Mutating a minibinder against a Rhodotorula YCII-related protein

The starting design is a 94-residue minibinder that lays two helices against a mostly helical patch of its target, a YCII-related domain-containing protein from Rhodotorula. All structures and binding effects described here come from computation, and none has been measured.

Target sequence: MSGPAHSAPAPYGPNVWDVPLPKPADEMKVFHGVLPDFKEGSKRMECRAAHIVYAKVAFQRGWIISGGAIFADEDSTEMVGSWILLRAESLKQARSLLEQDVYTTGGAWDPSQFELRPIAIAPLAQEGDGGSFAAYLESAKK

Starting binder: MIEDLSKDAQEVFKQFKSSLDFGKKHPNQNMSEETTNEMVFVIYYDTKEFLEELLENGKISEEEYEKVMELVREEIKKEFGEDVLEYVEEEEEQ

In silico complex, binder last:
Amino acid sequence: MSGPAHSAPAPYGPNVWDVPLPKPADEMKVFHGVLPDFKEGSKRMECRAAHIVYAKVAFQRGWIISGGAIFADEDSTEMVGSWILLRAESLKQARSLLEQDVYTTGGAWDPSQFELRPIAIAPLAQEGDGGSFAAYLESAKK
Amino acid sequence: MIEDLSKDAQEVFKQFKSSLDFGKKHPNQNMSEETTNEMVFVIYYDTKEFLEELLENGKISEEEYEKVMELVREEIKKEFGEDVLEYVEEEEEQ
Repeated sequence: MSGPAHSAPAPYGPNVWDVPLPKPADEMKVFHGVLPDFKEGSKRMECRAAHIVYAKVAFQRGWIISGGAIFADEDSTEMVGSWILLRAESLKQARSLLEQDVYTTGGAWDPSQFELRPIAIAPLAQEGDGGSFAAYLESAKK
Repeated sequence: MIEDLSKDAQEVFKQFKSSLDFGKKHPNQNMSEETTNEMVFVIYYDTKEFLEELLENGKISEEEYEKVMELVREEIKKEFGEDVLEYVEEEEEQ
């Protein structure tokens, strides 16, 4: 919520994700996040539409690689938070971006419960598209 | 009247209004016309999916489904105007 967002290259607007990546996507660090909703009074459903349209921009610009809802248990459709894979220059920037997401500012996610970790996503090649077993082994080294 | 519908239908409409009110009352998000259209469409689509699930599970009738959808469209028109409603209806046809 304060100066850590300084790594964003454009002025903050209502959509924190609407700025270009500062580096090519393959040079960005990647983070995994578990982003719980407030246990009581979460505004997830109220914020959802705004979050979706803003997250579309995050996907298009390459900030968000993947993400979705976390269910209360395997037999439930009750959403209790989000999981996310995102690009950022640092853990601090990753947290700052998520704290400015409309799910946070609108009262859906509880930022005191954010769990963020730096990760690597294993690159995998598919056979049949110019991929051989040798190409697959080369991609798996990363 | 919304009060004449089942509790399940009323709850879906309440959630719809809550979501629509959030989007309306937070214009300081500086949403463009395009982003506003998309947001309202997501709210509309979500509401429709909730009602379809209730219909499939026998918790509301087809008549209740259609009545709630009518109220949804009226509310969108009231709060966001005819142009936004037209966008939503055209996007649904896609």

On the binder's first helix, Phe22 rests against target Glu46, Cys47, Val102 and Gly106, while Ser19 hydrogen bonds to the backbone of target Met45. The second helix covers target Ala49, Ala50, Ile52 and Val53 using Thr35, Met39, Val42 and Ile43. Two salt bridges join binder Glu38 to target Lys56 and binder Asp46 to target Arg48. Each mutant is made from, and compared with, the best design so far, called the template.

What does N30Q do at the end of the first helix? Prediction: affinity is about the same. Binder Asn30 has no steady partner, and the longer glutamine reaches target Pro14. That touch seems to add little, so the template stays.

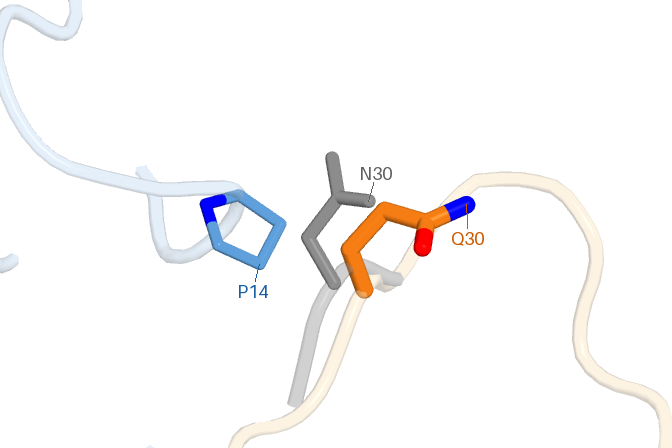
N30Q near target Pro14, with the old side chain in gray, the new one in orange and target residues in blue. In every panel, a dashed line is a polar contact in that particular model; the discussion ignores those that don't recur across predictions.

How does D46Y fare on the second helix? Prediction: it strongly destabilizes the complex. Binder Asp46 pairs with target Arg48, whereas the tyrosine mutant cannot be placed reliably on the target. Losing the charge and adding a bulky ring could both contribute.

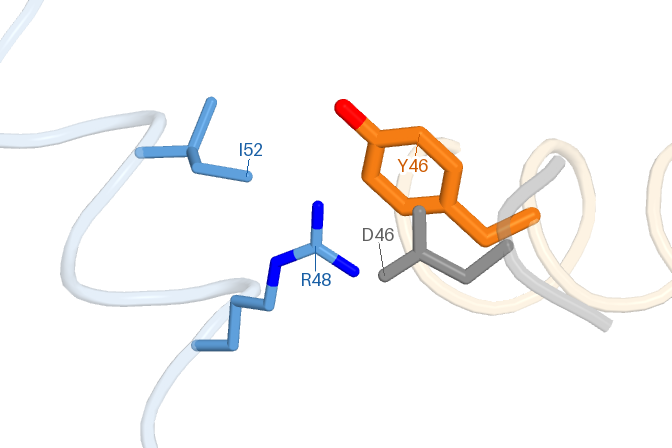
D46Y with target Arg48 and Ile52.

What about D46E at the same position? Prediction: affinity is lower. Glutamate keeps the salt bridge and also leans against target Arg48, so charge alone is not enough. The shorter, less flexible aspartate may suit the spacing better, and it stays.

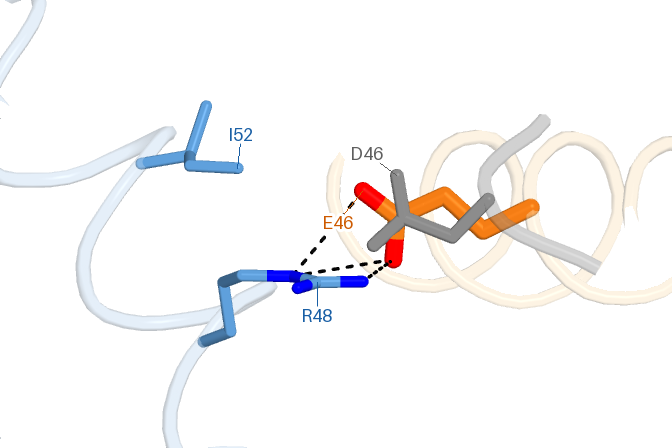
D46E with target Arg48 and Ile52.

Does Q29R, late in the first helix, matter? Prediction: binding is essentially unchanged. Neither glutamine nor arginine makes lasting contact with the target, and the mutation is dropped.

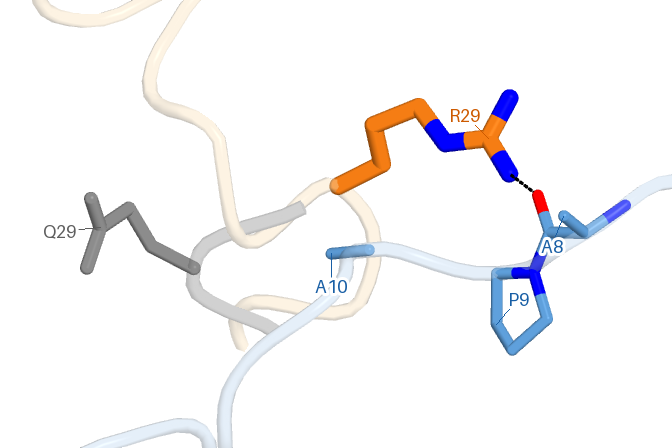
Q29R with target Ala8, Pro9 and Ala10, the old binder overlaid on the new pose.

What happens with P27G, also in the first helix? Prediction: it greatly stabilizes the complex. Neither residue holds the target itself, but neighboring binder His26 now packs against target Tyr54 and hydrogen bonds to it. Proline restricts the backbone and cannot donate a helical hydrogen bond, so replacing it may let His26 settle into place. This mutant becomes the template.

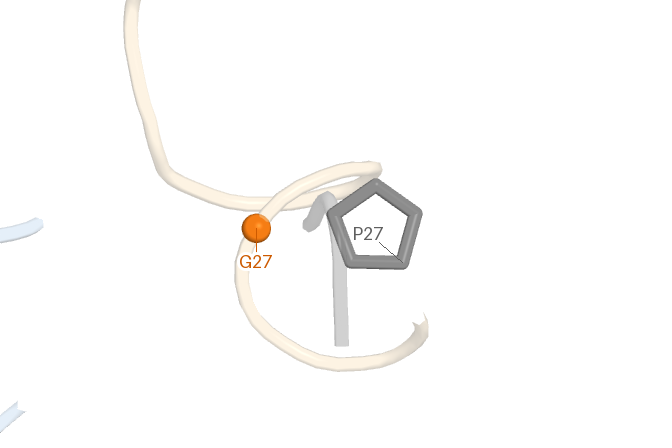
P27G, with no target residue close enough to be drawn.

How does the first helix respond to F22L? Prediction: affinity is much lower. Leucine still meets target Glu46 and Cys47 but falls short of Val102 and Gly106. Binder Gln15 and Ser19 pick up contact with Glu46, yet Ser18 loses its hydrogen bond there and His26 leaves Tyr54. The broad aromatic ring appears to steady this whole stretch.

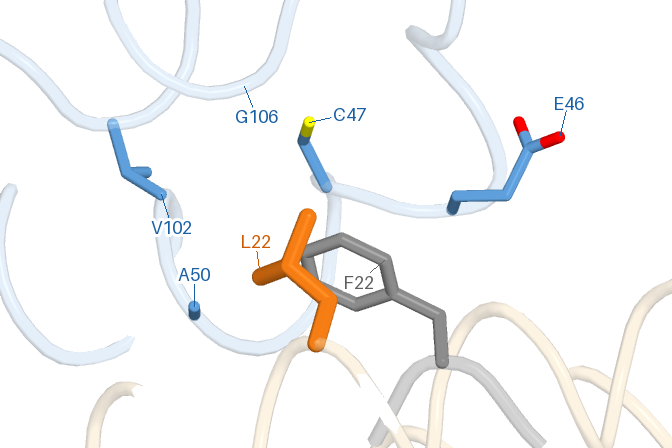
F22L with target Glu46, Cys47, Ala50, Val102 and Gly106.

And M39I, in the second helix? Prediction: the complex is markedly destabilized. Isoleucine touches the same target residues as methionine: Ala49, Ala50 and Val53. Elsewhere the contacts shift, with binder Phe22 losing target Gly106 and His26 losing its hydrogen bond to Tyr54. A side chain branched near the backbone may sit less easily over the two alanines and nudge the binder aside.

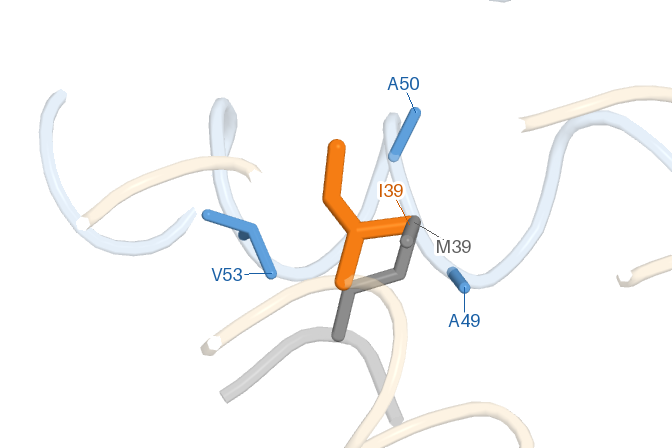
M39I with target Ala49, Ala50 and Val53.

What comes of S18Q+F22L+E38F? Prediction: affinity falls steeply. No dependable binding arrangement emerges. The mutations replace the binder's serine at target Glu46, its ring at Val102 and its acid at Lys56. F22L is costly alone, but the shares of the other two are unknown.

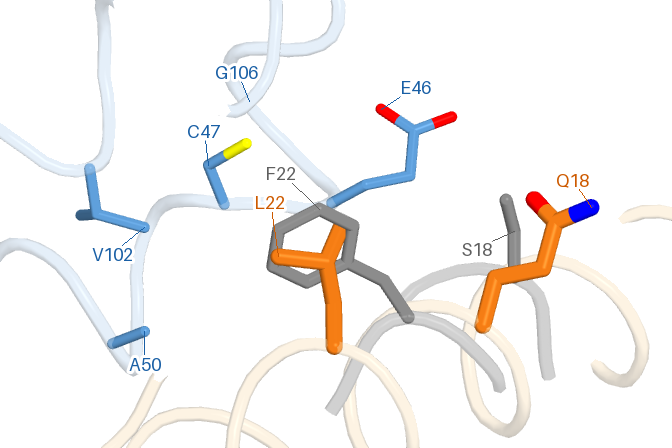
F22L and S18Q with target Glu46, Cys47, Ala50, Val102 and Gly106.

How does Q15L+M31F+E38L compare? Prediction: it is far less stable as a complex than the template. Binder Leu15 presses on target Met45 and Glu46, which glutamine only grazes. Phe31, in the binder's loop, covers target Val53 and Tyr54 instead of Ala50 and Tyr54. Leu38 cannot form the salt bridge to Lys56, and His26 lets go of Tyr54. The lost polar contacts may outweigh the added hydrophobic surface.

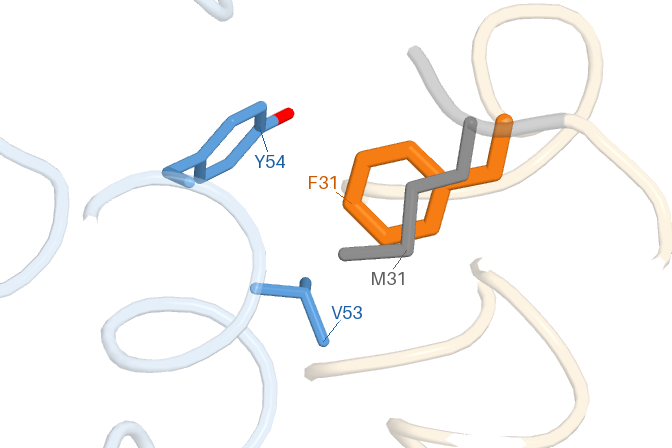
M31F with target Val53 and Tyr54, the old binder overlaid on the new pose.

What is the effect of S19F+T35L+M39I? Prediction: the complex is severely destabilized. The binder's position becomes uncertain. A ring replaces the small serine that bonds to the backbone of target Met45, and two residues over Val53 change. M39I, already unfavorable alone, could account for much of this.

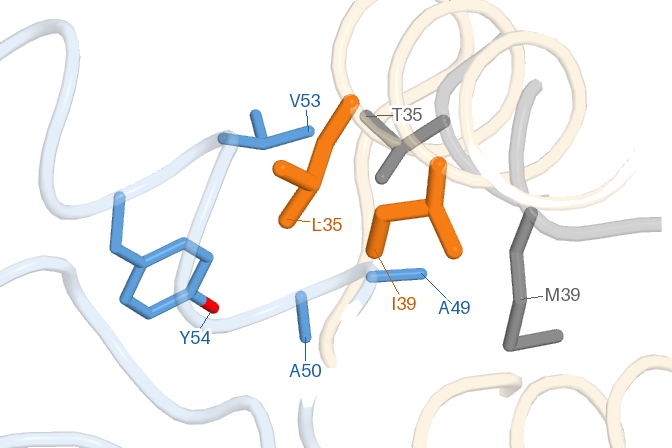
M39I and T35L with target Ala49, Ala50, Val53 and Tyr54.

Where does F22M+E38D+F50E land? Prediction: affinity is far lower. Like leucine, binder Met22 keeps target Glu46 and Cys47 but misses Val102 and Gly106. Asp38 preserves the bridge to target Lys56, while Glu50 gives up phenylalanine's contact with Met45. Removing both rings is a plausible cause, though their effects cannot be separated.

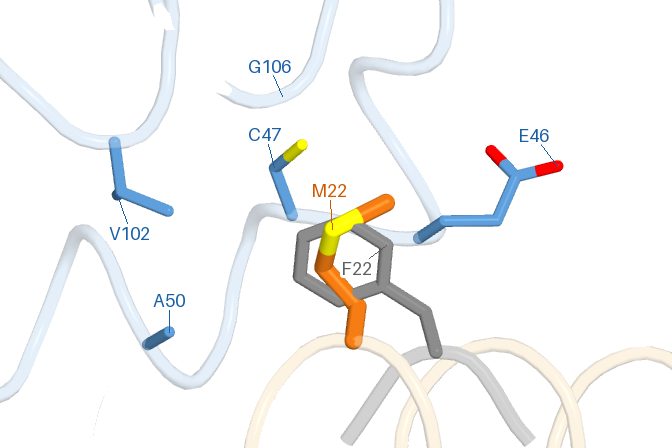
F22M with target Glu46, Cys47, Ala50, Val102 and Gly106.

What does Q15G+S18P+I43K do? Prediction: it sharply destabilizes the complex. The binder has no convincing placement. Glycine and proline within the first helix could weaken it, and lysine puts a charge where binder Ile43 covers target Ala49. Any of these might be responsible.

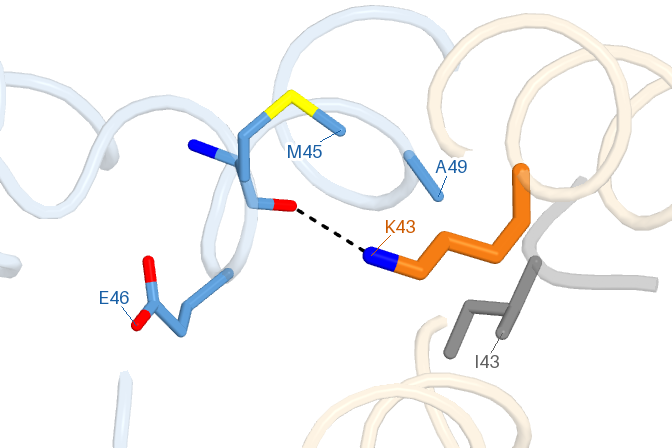
I43K with target Met45, Glu46 and Ala49.

How about S18K+T35W+V42I? Prediction: affinity is higher. Binder Thr35 touches only target Val53, whereas tryptophan spreads across Asp18, Val53, Tyr54 and Val57. Lys18 lies against target Glu46 without serine's hydrogen bond, and Ile42 keeps valine's partners, Ala49 and Ile52. Binder Met31 takes up contact with Val53 as Met39 releases it, and Gln15 settles on Met45. The tryptophan's wider coverage is an appealing explanation, but it is not tested alone. All three mutations enter the template.

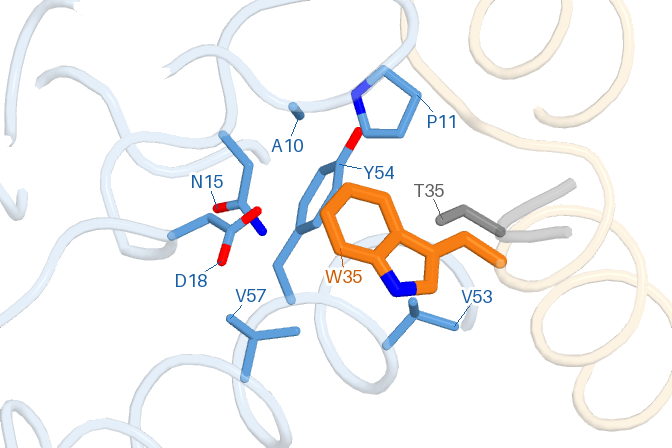
T35W with target Ala10, Pro11, Asn15, Asp18, Val53, Tyr54 and Val57.

Does N30H change this template? Prediction: affinity stays level. Histidine rests on target Tyr12 and Gly13, which binder Asn30 only brushes. As with glutamine, touching this target loop brings no clear benefit, and asparagine remains.

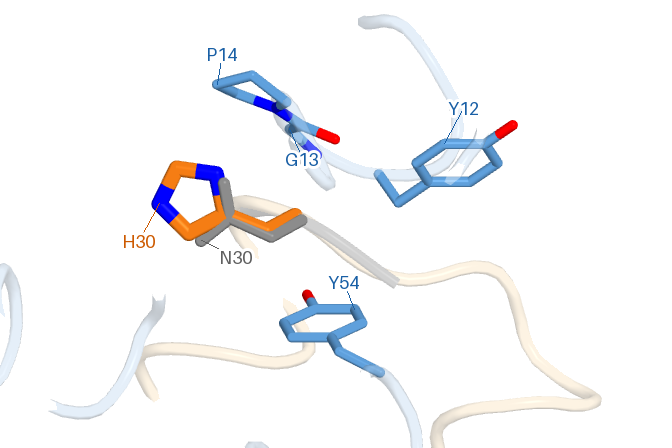
N30H with target Tyr12, Gly13, Pro14 and Tyr54.

What follows from H26N in the first helix? Prediction: it destabilizes the complex. Asparagine keeps the hydrogen bond to target Tyr54 but trades histidine's packing on Tyr54 and Val102 for contact with Tyr12. Binder Phe22 and Lys25 also reach Tyr12, without making up the difference. The histidine ring probably matters beyond its hydrogen bond.

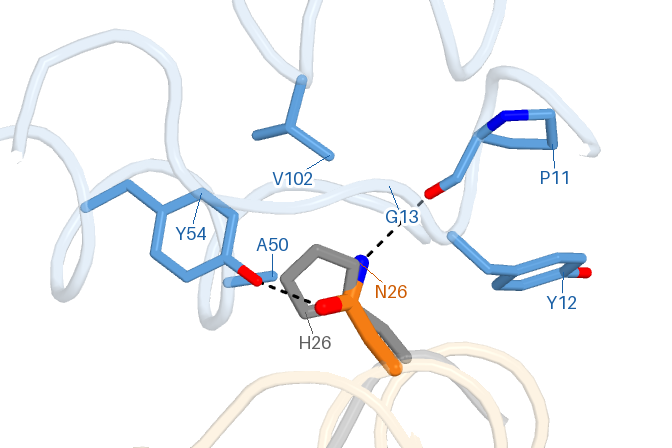
H26N with target Pro11, Tyr12, Gly13, Ala50, Tyr54 and Val102, the old binder overlaid on the new pose.

And Q15I, earlier in that helix? Prediction: affinity drops. Binder Gln15 lies against target Met45, while isoleucine scarcely reaches it. Shape may count for more than hydrophobicity here, since the earlier leucine does make contact.

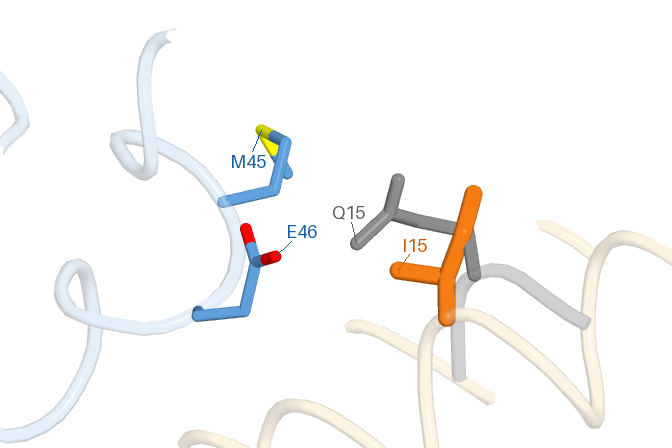
Q15I with target Met45 and Glu46.

What does M31F do by itself in the loop? Prediction: the complex is about equally stable. Both side chains cover target Ala50, Val53 and Tyr54, so Met31 is kept. This hints that the other mutations drive the loss in Q15L+M31F+E38L, although the template has since changed.

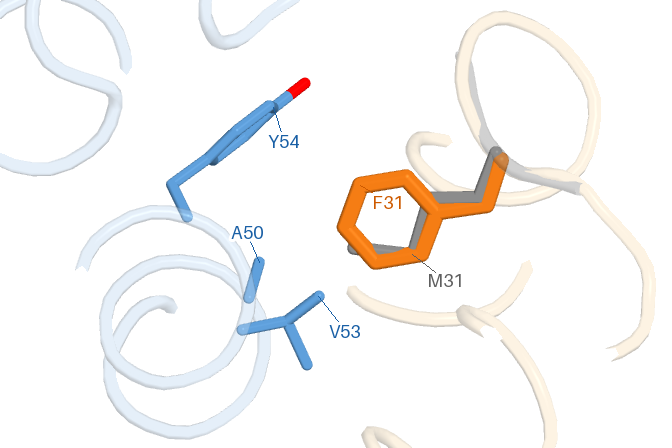
M31F with target Ala50, Val53 and Tyr54, the old binder overlaid on the new pose.

What results from Q15I+H26N+E56A? Prediction: affinity is much lower. The complex has no trustworthy arrangement. The first two mutations are each unfavorable alone, and their costs may add up. Binder Glu56, on the second helix, has no steady target contact, and its role is unresolved.

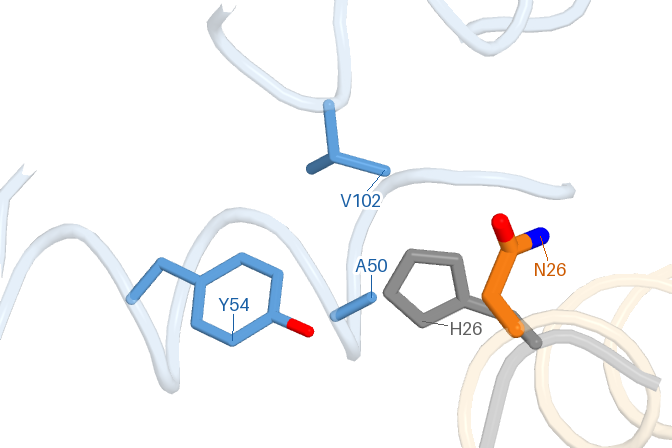
H26N with target Ala50, Tyr54 and Val102, the mutant overlaid on the earlier design's pose.

The best design overall is S18K+P27G+T35W+V42I, with a confidently modelled interface and much higher predicted affinity than the start.

Final binder: MIEDLSKDAQEVFKQFKKSLDFGKKHGNQNMSEEWTNEMVFIIYYDTKEFLEELLENGKISEEEYEKVMELVREEIKKEFGEDVLEYVEEEEEQ

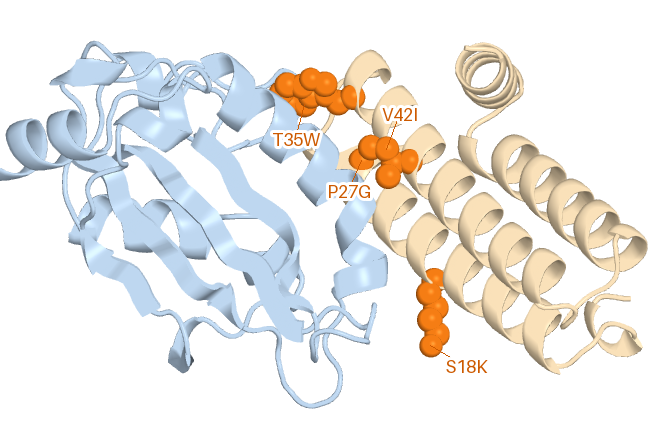
The final complex, with the target in pale blue, the binder in pale orange and side chains that differ from the start as orange spheres.

For this target, the predictions favor a largely hydrophobic face with a few well-placed polar groups. On the binder's first helix, they favor phenylalanine at 22 to span target Glu46, Cys47, Val102 and Gly106, and histidine at 26 to both pack on and hydrogen bond to Tyr54, with glycine rather than proline at 27. Gln15 and Ser19 hold target Met45. In the loop, either methionine or phenylalanine serves at 31.

On the second helix, the favored pattern is flexible methionine at 39 over target Ala49 and Ala50, flanked by nonpolar Ile42, Ile43 and Phe50, with a short aspartate at 46 facing Arg48. Tryptophan at 35 covers target Val53, Tyr54 and Val57, though it is supported only together with Lys18 and Ile42. The predictions argue against giving up the rings at 22 or 26, placing isoleucine at 15 or 39, or enlarging Asp46, and the substitutions tried at 29 and 30 offer no gain.